The target was nucleoid-associated protein AMS14_10825 from unclassified Planctomycetota.

Target sequence: MAGIGDLVGMMRNLGGLQAKVQAAQDELARQTAEGSAGGGMVIAKVNGRLDLVDLVIEPEMAGDDVELLQDMVKAAVCQAMDKARDLQRQEFSKLLGGMPLPPGLEGLLGQ

Starting nanobody, numbered sequentially: QVQLQESGGGLVQAGGSLRLSCAVSGSVFSVNDMGWYRQAPGKQREFVASITNDGRTFYRDSVKGRFTISRDNAKNTVYLQMNSLKPEDTAVYYCNANLPLYYGSADAYRYWGQGTQVTVSS

This is the structural model for those sequences.
């Protein structure tokens, strides 16, 4: 069988990958993206982990109908989320470009 | 810096039409969201219409079917076609633009024009 040293080396390589994934996730949590609707009536902020971190609605504009406001909120949030997905692609592109992925490792990352 | 300039206001008879334009100039990298607001004397400023960079539109209920917002991204210009004008539409019309904020940017870059007067006589 492969020696104990080979198994330990494989486990260290997995730990190194896990640490790099965690670092990427930590960086994404610090990045934000904005969406807006109504010429700035609604502003949504989403971080790189797709958490909604802020939502601002101008109160003097709240006299418009509720359905219009709801549609603007959805548009602003969706726009912010689209931009946040671009941040994710950029961050994971950096991660994958600098790291080889051994065959068969996909199940360990998903588990 | 970013500047907004409205044009196309004026005096018109009820039932008439006007087309407002607003050009965004300066160091404009990307304009995410553009719109029109209006303010009549003694009243608060109110939302009229807006358009996102991908063309999604929103209208105040009282102007639906009469007003049409559009944009020309190559010219950084927004238009408001106002048909079937009523005396109740009389106001100063303000263009605004909201710039996208990048990571670490200050909140809420809402830019406003100087306004253009629209007067609808009966």
């Amino acid at each position: 069988m492969a020696g104990i040293g080979d198994l330990v080396g494989m486990m260290r390589n997995l730990g190194g990958l896990q640490a790099k994934v965690q670092a990427a996730q930590d960086e994404l949590a610090r990045q934000t993206a904005e969406g807006s609707a109504g010429g700035g009536m609604v502003i949504a902020k989403v971080n790189g982990r797709l958490d909604l971190v802020d939502l601002v609605i101008e109160p003097e504009m709240a006299g418009d109908d509720v359905e219009l406001l709801q549609d603007m909120v959805k548009a602003a949030v969706c726009q912010a989320m689209d931009k946040a997905r671009d941040l994710q692609r950029q961050e994971f592109s950096k991660l994958l470009g600098g790291m080889p992925l051994p065959p068969g490792l996909e199940g360990l990352l998903g588990q | 810096q970013v500047q907004l300039q409205e044009s196309g206001g004026g005096l018109v008879q009820a039932g008439g039409s006007l087309r407002l334009s607003c050009a965004v100039s300066g160091s404009v990298f990307s304009v995410n969201d553009m719109g029109w607001y209006r303010q009549a004397p003694g009243k608060q400023r109110e939302f009229v219409a807006s358009i996102t960079n991908d063309g999604r539109t929103f209208y105040r209920d009282s102007v639906k079917g009469r007003f049409t917002i559009s944009r020309d991204n190559a010219k950084n210009t927004v238009y408001l076609q106002m048909n079937s004008l009523k005396p109740e539409d009389t106001a100063v019309y303000y263009c605004n633009a909201n710039l996208p904020l990048y990571y670490g940017s200050a909140d809420a870059y809402r830019y406003w024009g100087q306004g253009t007067q629209v007067t609808v006589s009966s």

All structures and effects on binding are computational predictions, presumably reasonable but not measured.

The first mutant combined F58I in CDR2 with N98L and A108T in CDR3. F58 had rested against target helix residues L68, D71, M72 and A75, N98 had hydrogen-bonded to target S36 and touched G40, and A108 had grazed target I43. These substitutions appeared to leave modelled binding about the same, and the starting design remained the baseline. I58 kept only target M72, L98 met target G40 and I43, and T108 hydrogen-bonded to target E34. Gains and losses may have cancelled.

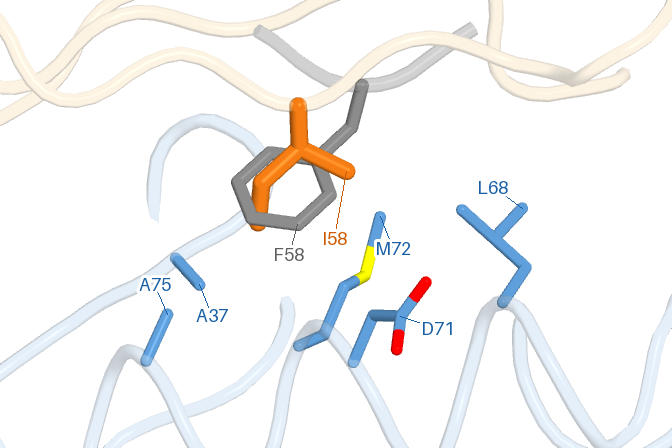
F58I is shown with target L68, D71, M72 and A75 (old side chain gray, new orange, target blue). The close-ups each come from a single predicted structure, whose polar contacts are dashed; the text goes by what most predictions agree on, which may be fewer bonds.

N98T, Y103F and R110N all fell in CDR3. N98 had bonded to target S36, Y103 had brushed target T32, and R110 had formed a salt bridge with target E58 and a hydrogen bond to the G39 backbone. In simulations, this mutant was predicted to bind less favorably than the baseline. T98 made only glancing contacts, N110 retained just target G40, and binder D33 lost its bonds to target S36 and A37. Polar contacts had apparently been surrendered without compensation.

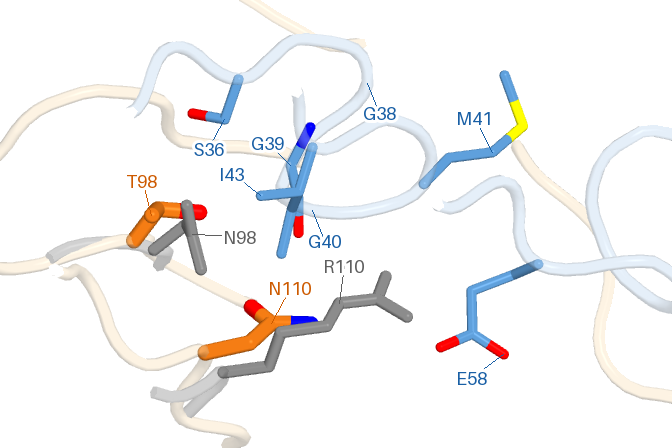
R110N and N98T are shown with target S36, G39, G40 and E58.

D33H in CDR1 was combined with S50R and N98V. D33 had hydrogen-bonded to target S36 and the backbone from A37 to G40, S50 in CDR2 to the target G38 backbone, and N98 to target S36. Put simply, the substitutions were predicted to make the nanobody stick far less tightly. No reliable binding mode emerged. Larger side chains may have crowded the target's glycine loop, G38 to G40, whose lack of side chains allows a close approach.

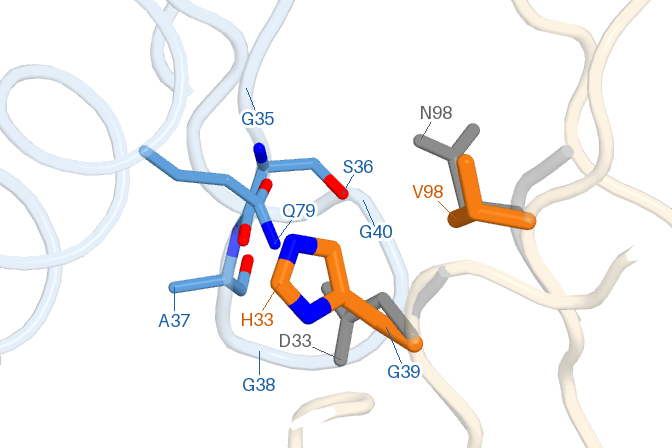
D33H and N98V are overlaid on the earlier design's pose with target S36 to G40.

F58N, N96T and L101R altered the contact with target M72 and its helical neighbors, a CDR3 hydrogen bond to the target G39 backbone, and a position with no lasting contact, respectively. This mutant was predicted to lose much of its affinity. The model could not place it with confidence, possibly because asparagine suited the largely nonpolar helix face poorly and threonine was too short to reach the loop.

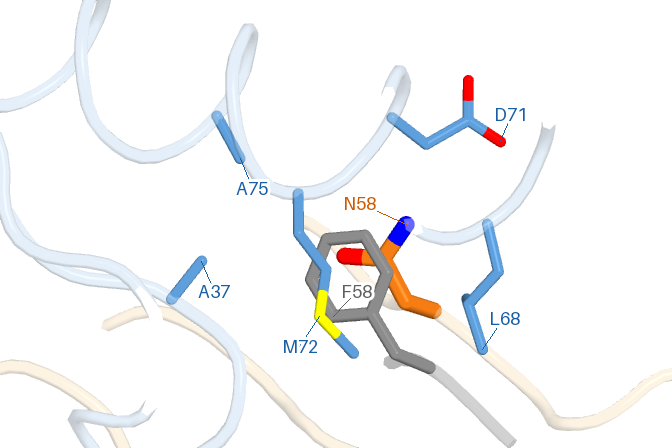
F58N is shown with target L68, D71, M72 and A75.

D33N, S50M and N96K each replaced a residue hydrogen-bonded to the backbone of the target's glycine loop. The computed verdict was a severely impaired binder, with no dependable docking position. Long methionine and lysine side chains probably fitted badly where short polar ones had met the backbone.

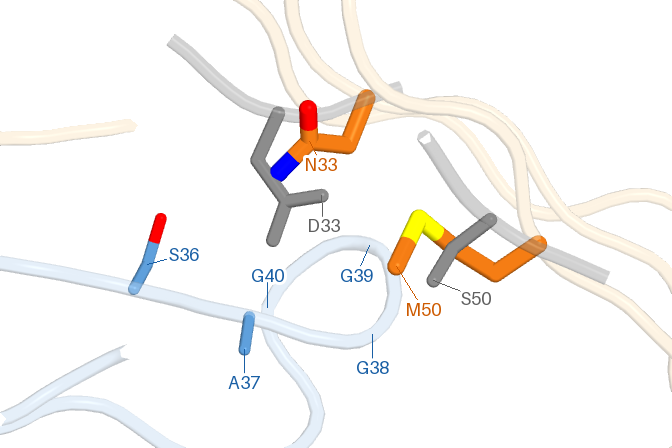
D33N and S50M are shown with target S36 to G40.

F58I and N98L were next paired with R110L. F58 had covered the helix around target M72, N98 had bonded to target S36, and R110 to target G39 and E58. The combination appeared to improve modelled binding, and it became the baseline. I58 touched target M72, L98 lay against target G40 and I43 with a backbone-to-backbone bond to G39, and L110 met target G40, M41 and E58. Binder R56 gained a salt bridge to target D82, and the bond from binder N96 shifted to target G38. The leucines plausibly formed a nonpolar cover beside the loop. Comparison with the first mutant pointed to R110L, although the two also differed at binder position 108.

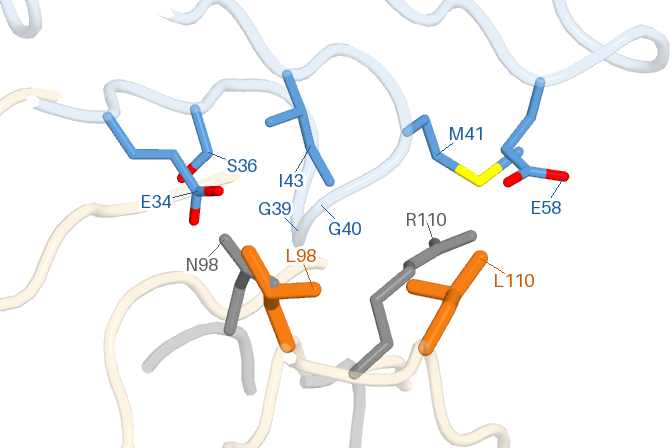
R110L and N98L are shown with target G39, G40, M41, I43 and E58.

N53D in CDR2 and Y103R in CDR3 changed residues that had no persistent contact with the target. In simulations, the mutant was predicted to bind more favorably than the baseline, which it replaced. D53 only grazed target Q79 and R103 remained unengaged, so their own contacts did not explain the gain. Elsewhere, binder Y37 and F47 settled against target G38, and binder R56 against target Q79.

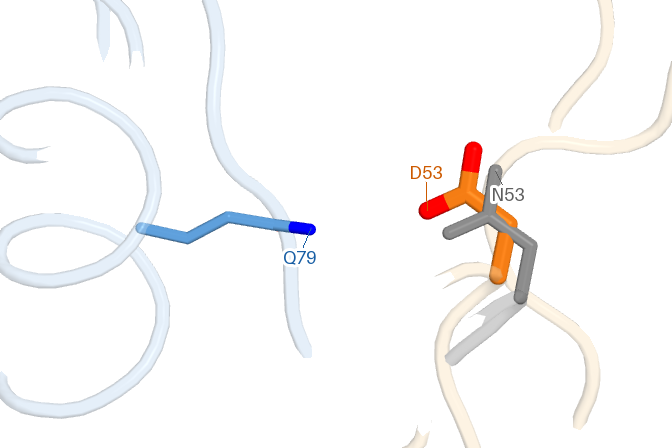
N53D is shown with target Q79.

D33S, S50T and N96T replaced residues bonded to target S36, A37 and G39 in the first case and to target G38 in the other two. These substitutions were predicted to loosen binding greatly, and the model found no convincing complex. All the new side chains could still form hydrogen bonds, suggesting that the loop required particular length, shape or charge as well as polarity.

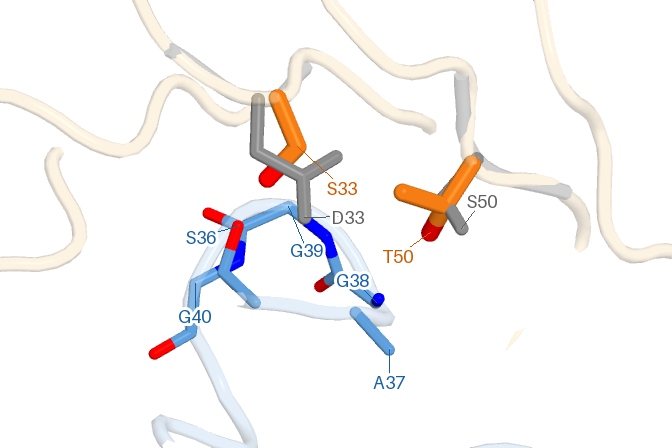
D33S and S50T are overlaid on the earlier design's pose with target S36 to G40.

T52Y and R56M both lay in CDR2. T52 had lightly touched target S36 and Q79, while R56 had rested on target Q79 and paired with D82. The mutant was predicted to lose affinity. Y52 made fuller contact with target S36 and Q79 and hydrogen-bonded to K83, but M56 only skimmed the helix. Loss of the salt bridge may have outweighed the tyrosine's additions.

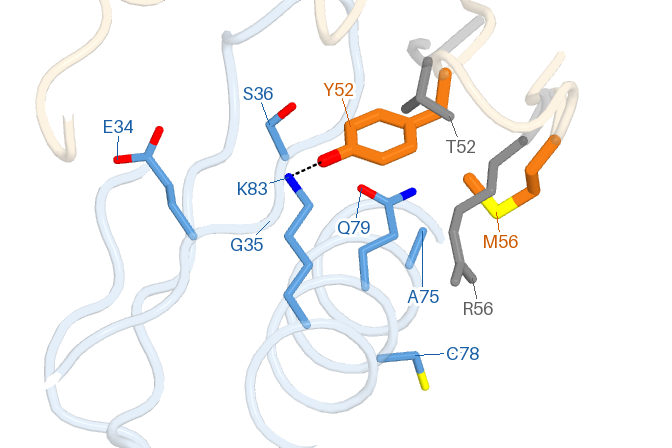
T52Y and R56M are shown with target S36, A75, Q79 and K83.

D53K and L98M changed a residue at the edge of target Q79 and one lying against target G40 and I43. The predicted result was a much poorer binder. M98 kept those contacts and added target S36, whereas K53 engaged nothing, and binder F47 and R56 lost their contacts with target G38 and Q79, respectively. The charge reversal may have unsettled CDR2, but its effect was not isolated.

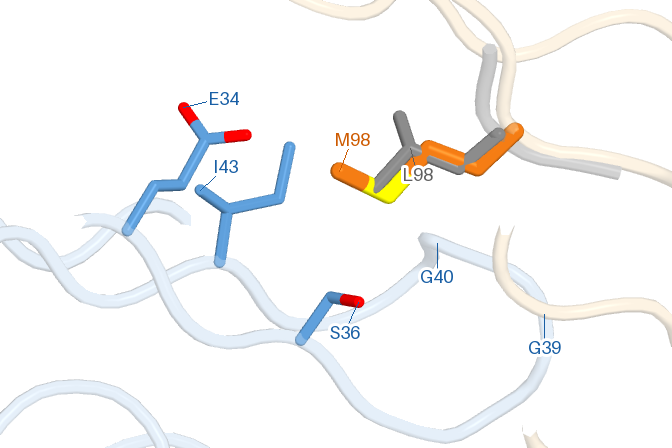
L98M is shown with target S36, G40 and I43.

T57I in CDR2 was combined with A106S and A108T in CDR3. T57 had made no stable contact, and both alanines had brushed target E34. The substitutions appeared to strengthen modelled binding, and this mutant became the baseline. I57 stayed clear of the target and S106 remained marginal, but T108 hydrogen-bonded to target E34. A hydroxyl beside that carboxylate was a plausible benefit, although the same bond had brought no net gain in the first mutant.

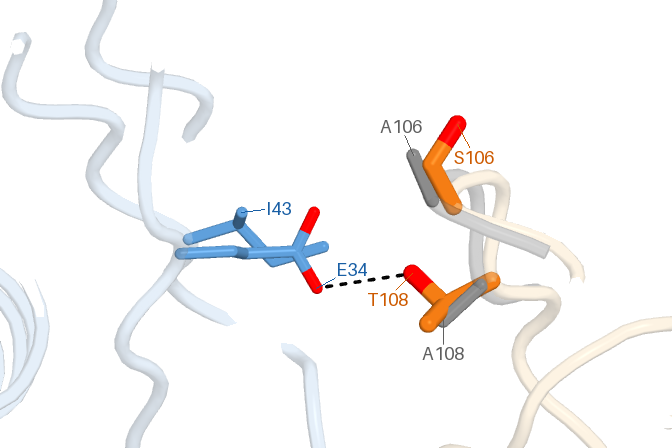
A108T and A106S are shown with target E34 and I43.

D33T and N96F replaced residues bonded to the target's glycine loop, while I58Y replaced one touching target M72. In simulations, the mutant was predicted to bind far less favorably than the baseline and had no well-defined position. Phenylalanine's side chain could not reproduce the bond to target G38, and its bulk may have obstructed the loop.

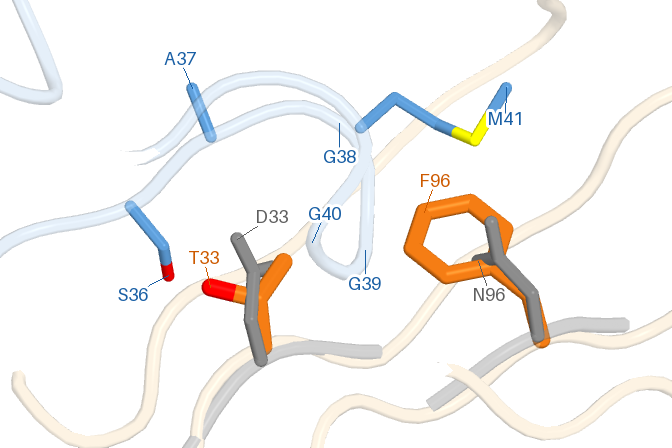
D33T and N96F are overlaid on the earlier design's pose with target S36 to M41.

D33N and N96Q changed the same loop-binding pair, and D54G removed a CDR2 side chain hydrogen-bonded to target Q79. Put simply, the nanobody was expected to stick much less tightly. Its placement was uncertain. Even conservative changes in charge or length may have disturbed the loop contacts, though glycine could also have loosened CDR2.

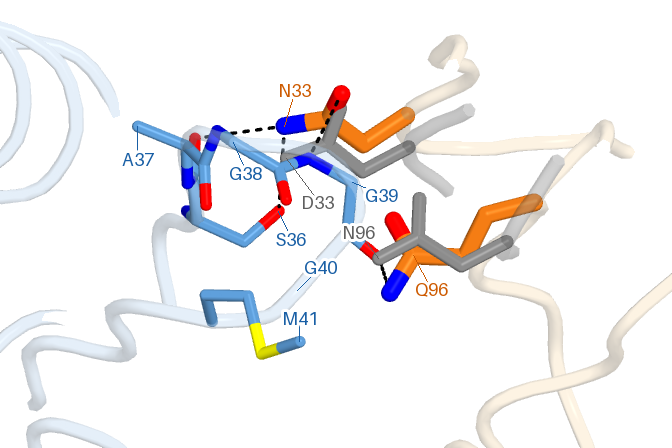
D33N and N96Q are shown with target S36 to M41.

T52M, N96H and L98N altered contacts with target Q79, with target G38 and G39, and with target G39, G40 and I43, respectively. This mutant was predicted to lose a great deal of affinity. M52 spread across target S36, A37, A75 and Q79, H96 bonded to target G39 instead of G38, and N98 bonded to target S36 but left I43. Binder Y37, R45 and R56 also lost close contacts. The new interactions probably came at the cost of overall fit.

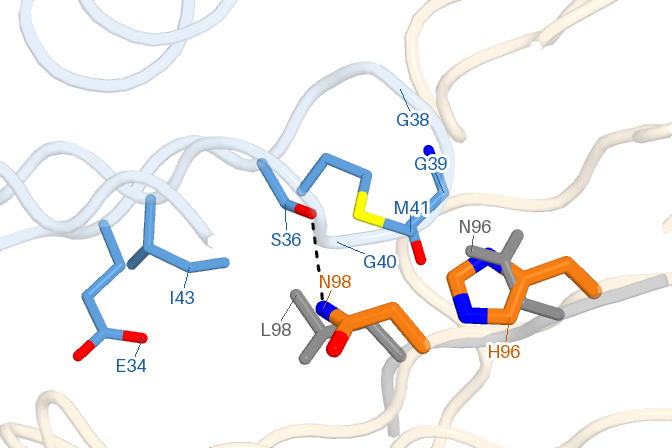
L98N and N96H are shown with target S36, G38, G39, G40 and I43.

D54K was combined with the reversions S106A and T108A. D54 had bonded to target Q79, S106 had grazed target E34, and T108 had bonded to it. The computed verdict was a greatly weakened binder. Both hydrogen bonds disappeared, and binder R56 slipped off target Q79. An earlier baseline had tolerated both alanines, so the lysine may have contributed substantially.

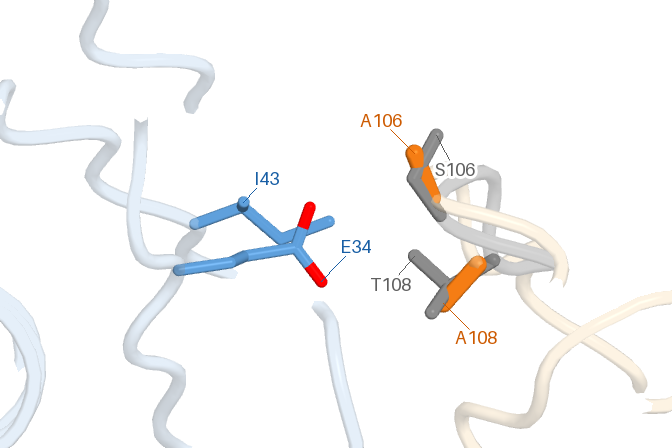
T108A and S106A are shown with target E34 and I43.

M34F in CDR1 was combined with I58K and L98D. M34 had scarcely met target G39, I58 had touched target M72, and L98 had covered target G40 and I43. Modelled binding appeared far worse, and no trustworthy arrangement was found. Placing charges against two nonpolar patches was a likely cause, although the phenylalanine might also have distorted the nanobody.

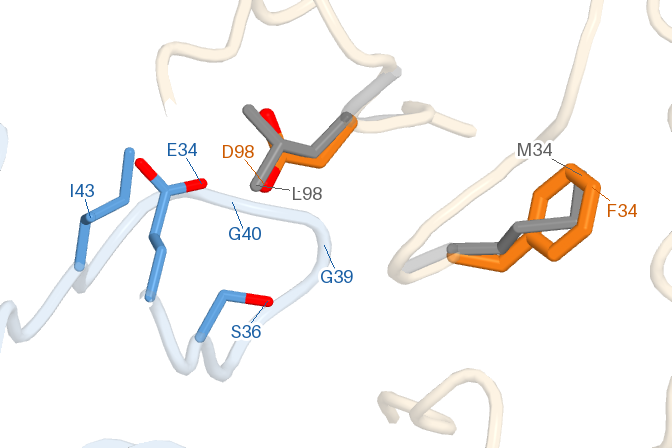
L98D and M34F are overlaid on the earlier design's pose with target G39, G40 and I43.

L98D was then paired with S106K, changing the residues beside target I43 and at the margin of target E34. In simulations, this mutant was predicted to bind less favorably than the baseline. D98 kept the backbone bond to target G39 but lost I43 and sat near the negatively charged E34, which K106 only brushed. Repulsion and lost nonpolar contact probably both contributed.

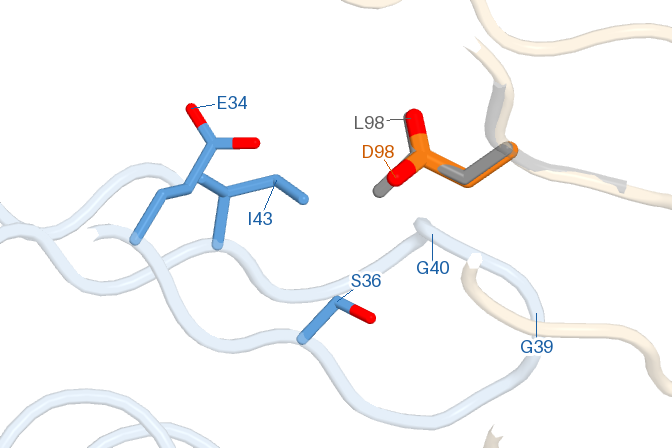
L98D is shown with target E34, G39, G40 and I43.

D33N and S50T made small changes to residues bonded to target S36 and the glycine loop. The pair was predicted to make the nanobody stick far less tightly, with no credible docked structure. Removing a charge, adding a methyl group, or both was apparently enough to disrupt recognition of the loop.

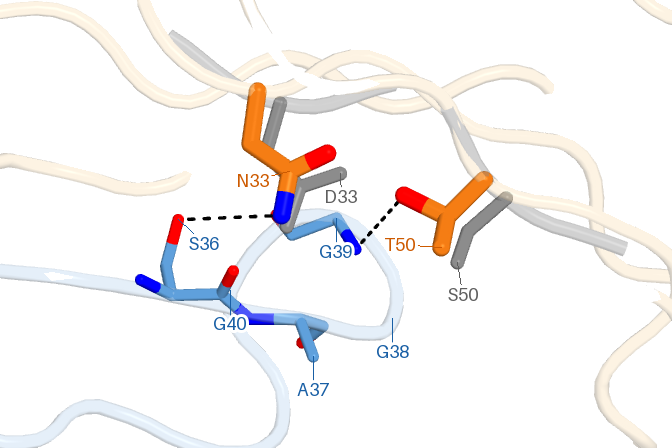
D33N and S50T are shown with target S36 to G40.

D54T, I58M and S106Y replaced residues that had bonded to target Q79, touched target M72 and skimmed target E34, respectively. The mutant was predicted to lose affinity. M58 added target D71 and Y106 brushed target T32, but T54 no longer bonded to target Q79, and binder R56 also left it. The lost contacts with Q79 may have outweighed the added ones.

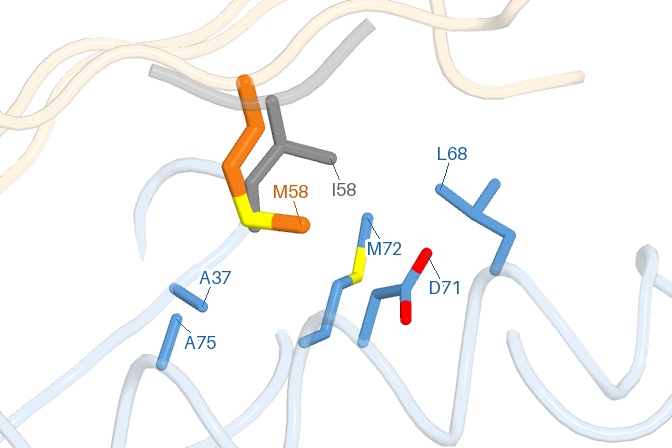
I58M is shown with target L68, D71, M72 and A75.

The best design carried N53D, T57I, F58I, N98L, Y103R, A106S, A108T and R110L. It had a confidently modelled interface and was predicted to bind far better than the starting nanobody.

Final sequence: QVQLQESGGGLVQAGGSLRLSCAVSGSVFSVNDMGWYRQAPGKQREFVASITDDGRIIYRDSVKGRFTISRDNAKNTVYLQMNSLKPEDTAVYYCNALLPLYRGSSDTYLYWGQGTQVTVSS

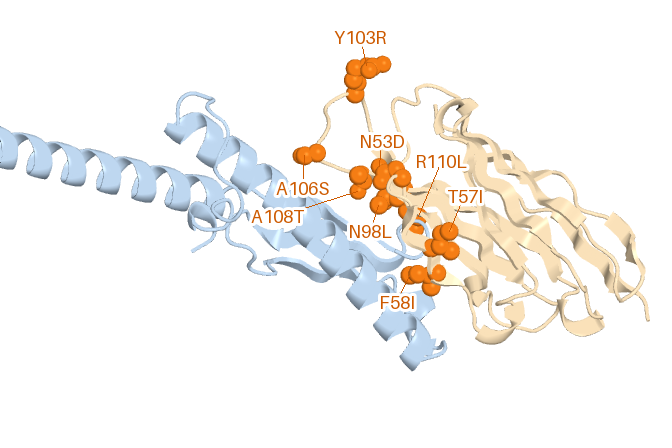
The final complex is shown with the target pale blue, the binder pale orange and the substituted side chains as orange spheres.

Overall, the predictions favored short polar side chains against target S36 and the glycine loop, namely binder D33, S50 and N96, supported by framework Y37 and F47. Every mutant altering D33, S50 or N96 fared far worse, although none was changed alone. Beside the loop, the predictions favored leucine at binder positions 98 and 110, covering target G40 and I43 and reaching E58, and a threonine at 108 bonded to target E34. On the helix, they favored a nonpolar residue such as I58 against target M72, D54 bonded to target Q79, and R56 paired with target D82. Framework R45 and R60 supplied salt bridges to target E60 and D64 but were never varied. The changes to avoid, on these predictions, were added bulk or altered geometry at the glycine loop, charge against target I43 or M72, lysine at binder position 53 or 54, and loss of the bonds to target Q79 and D82.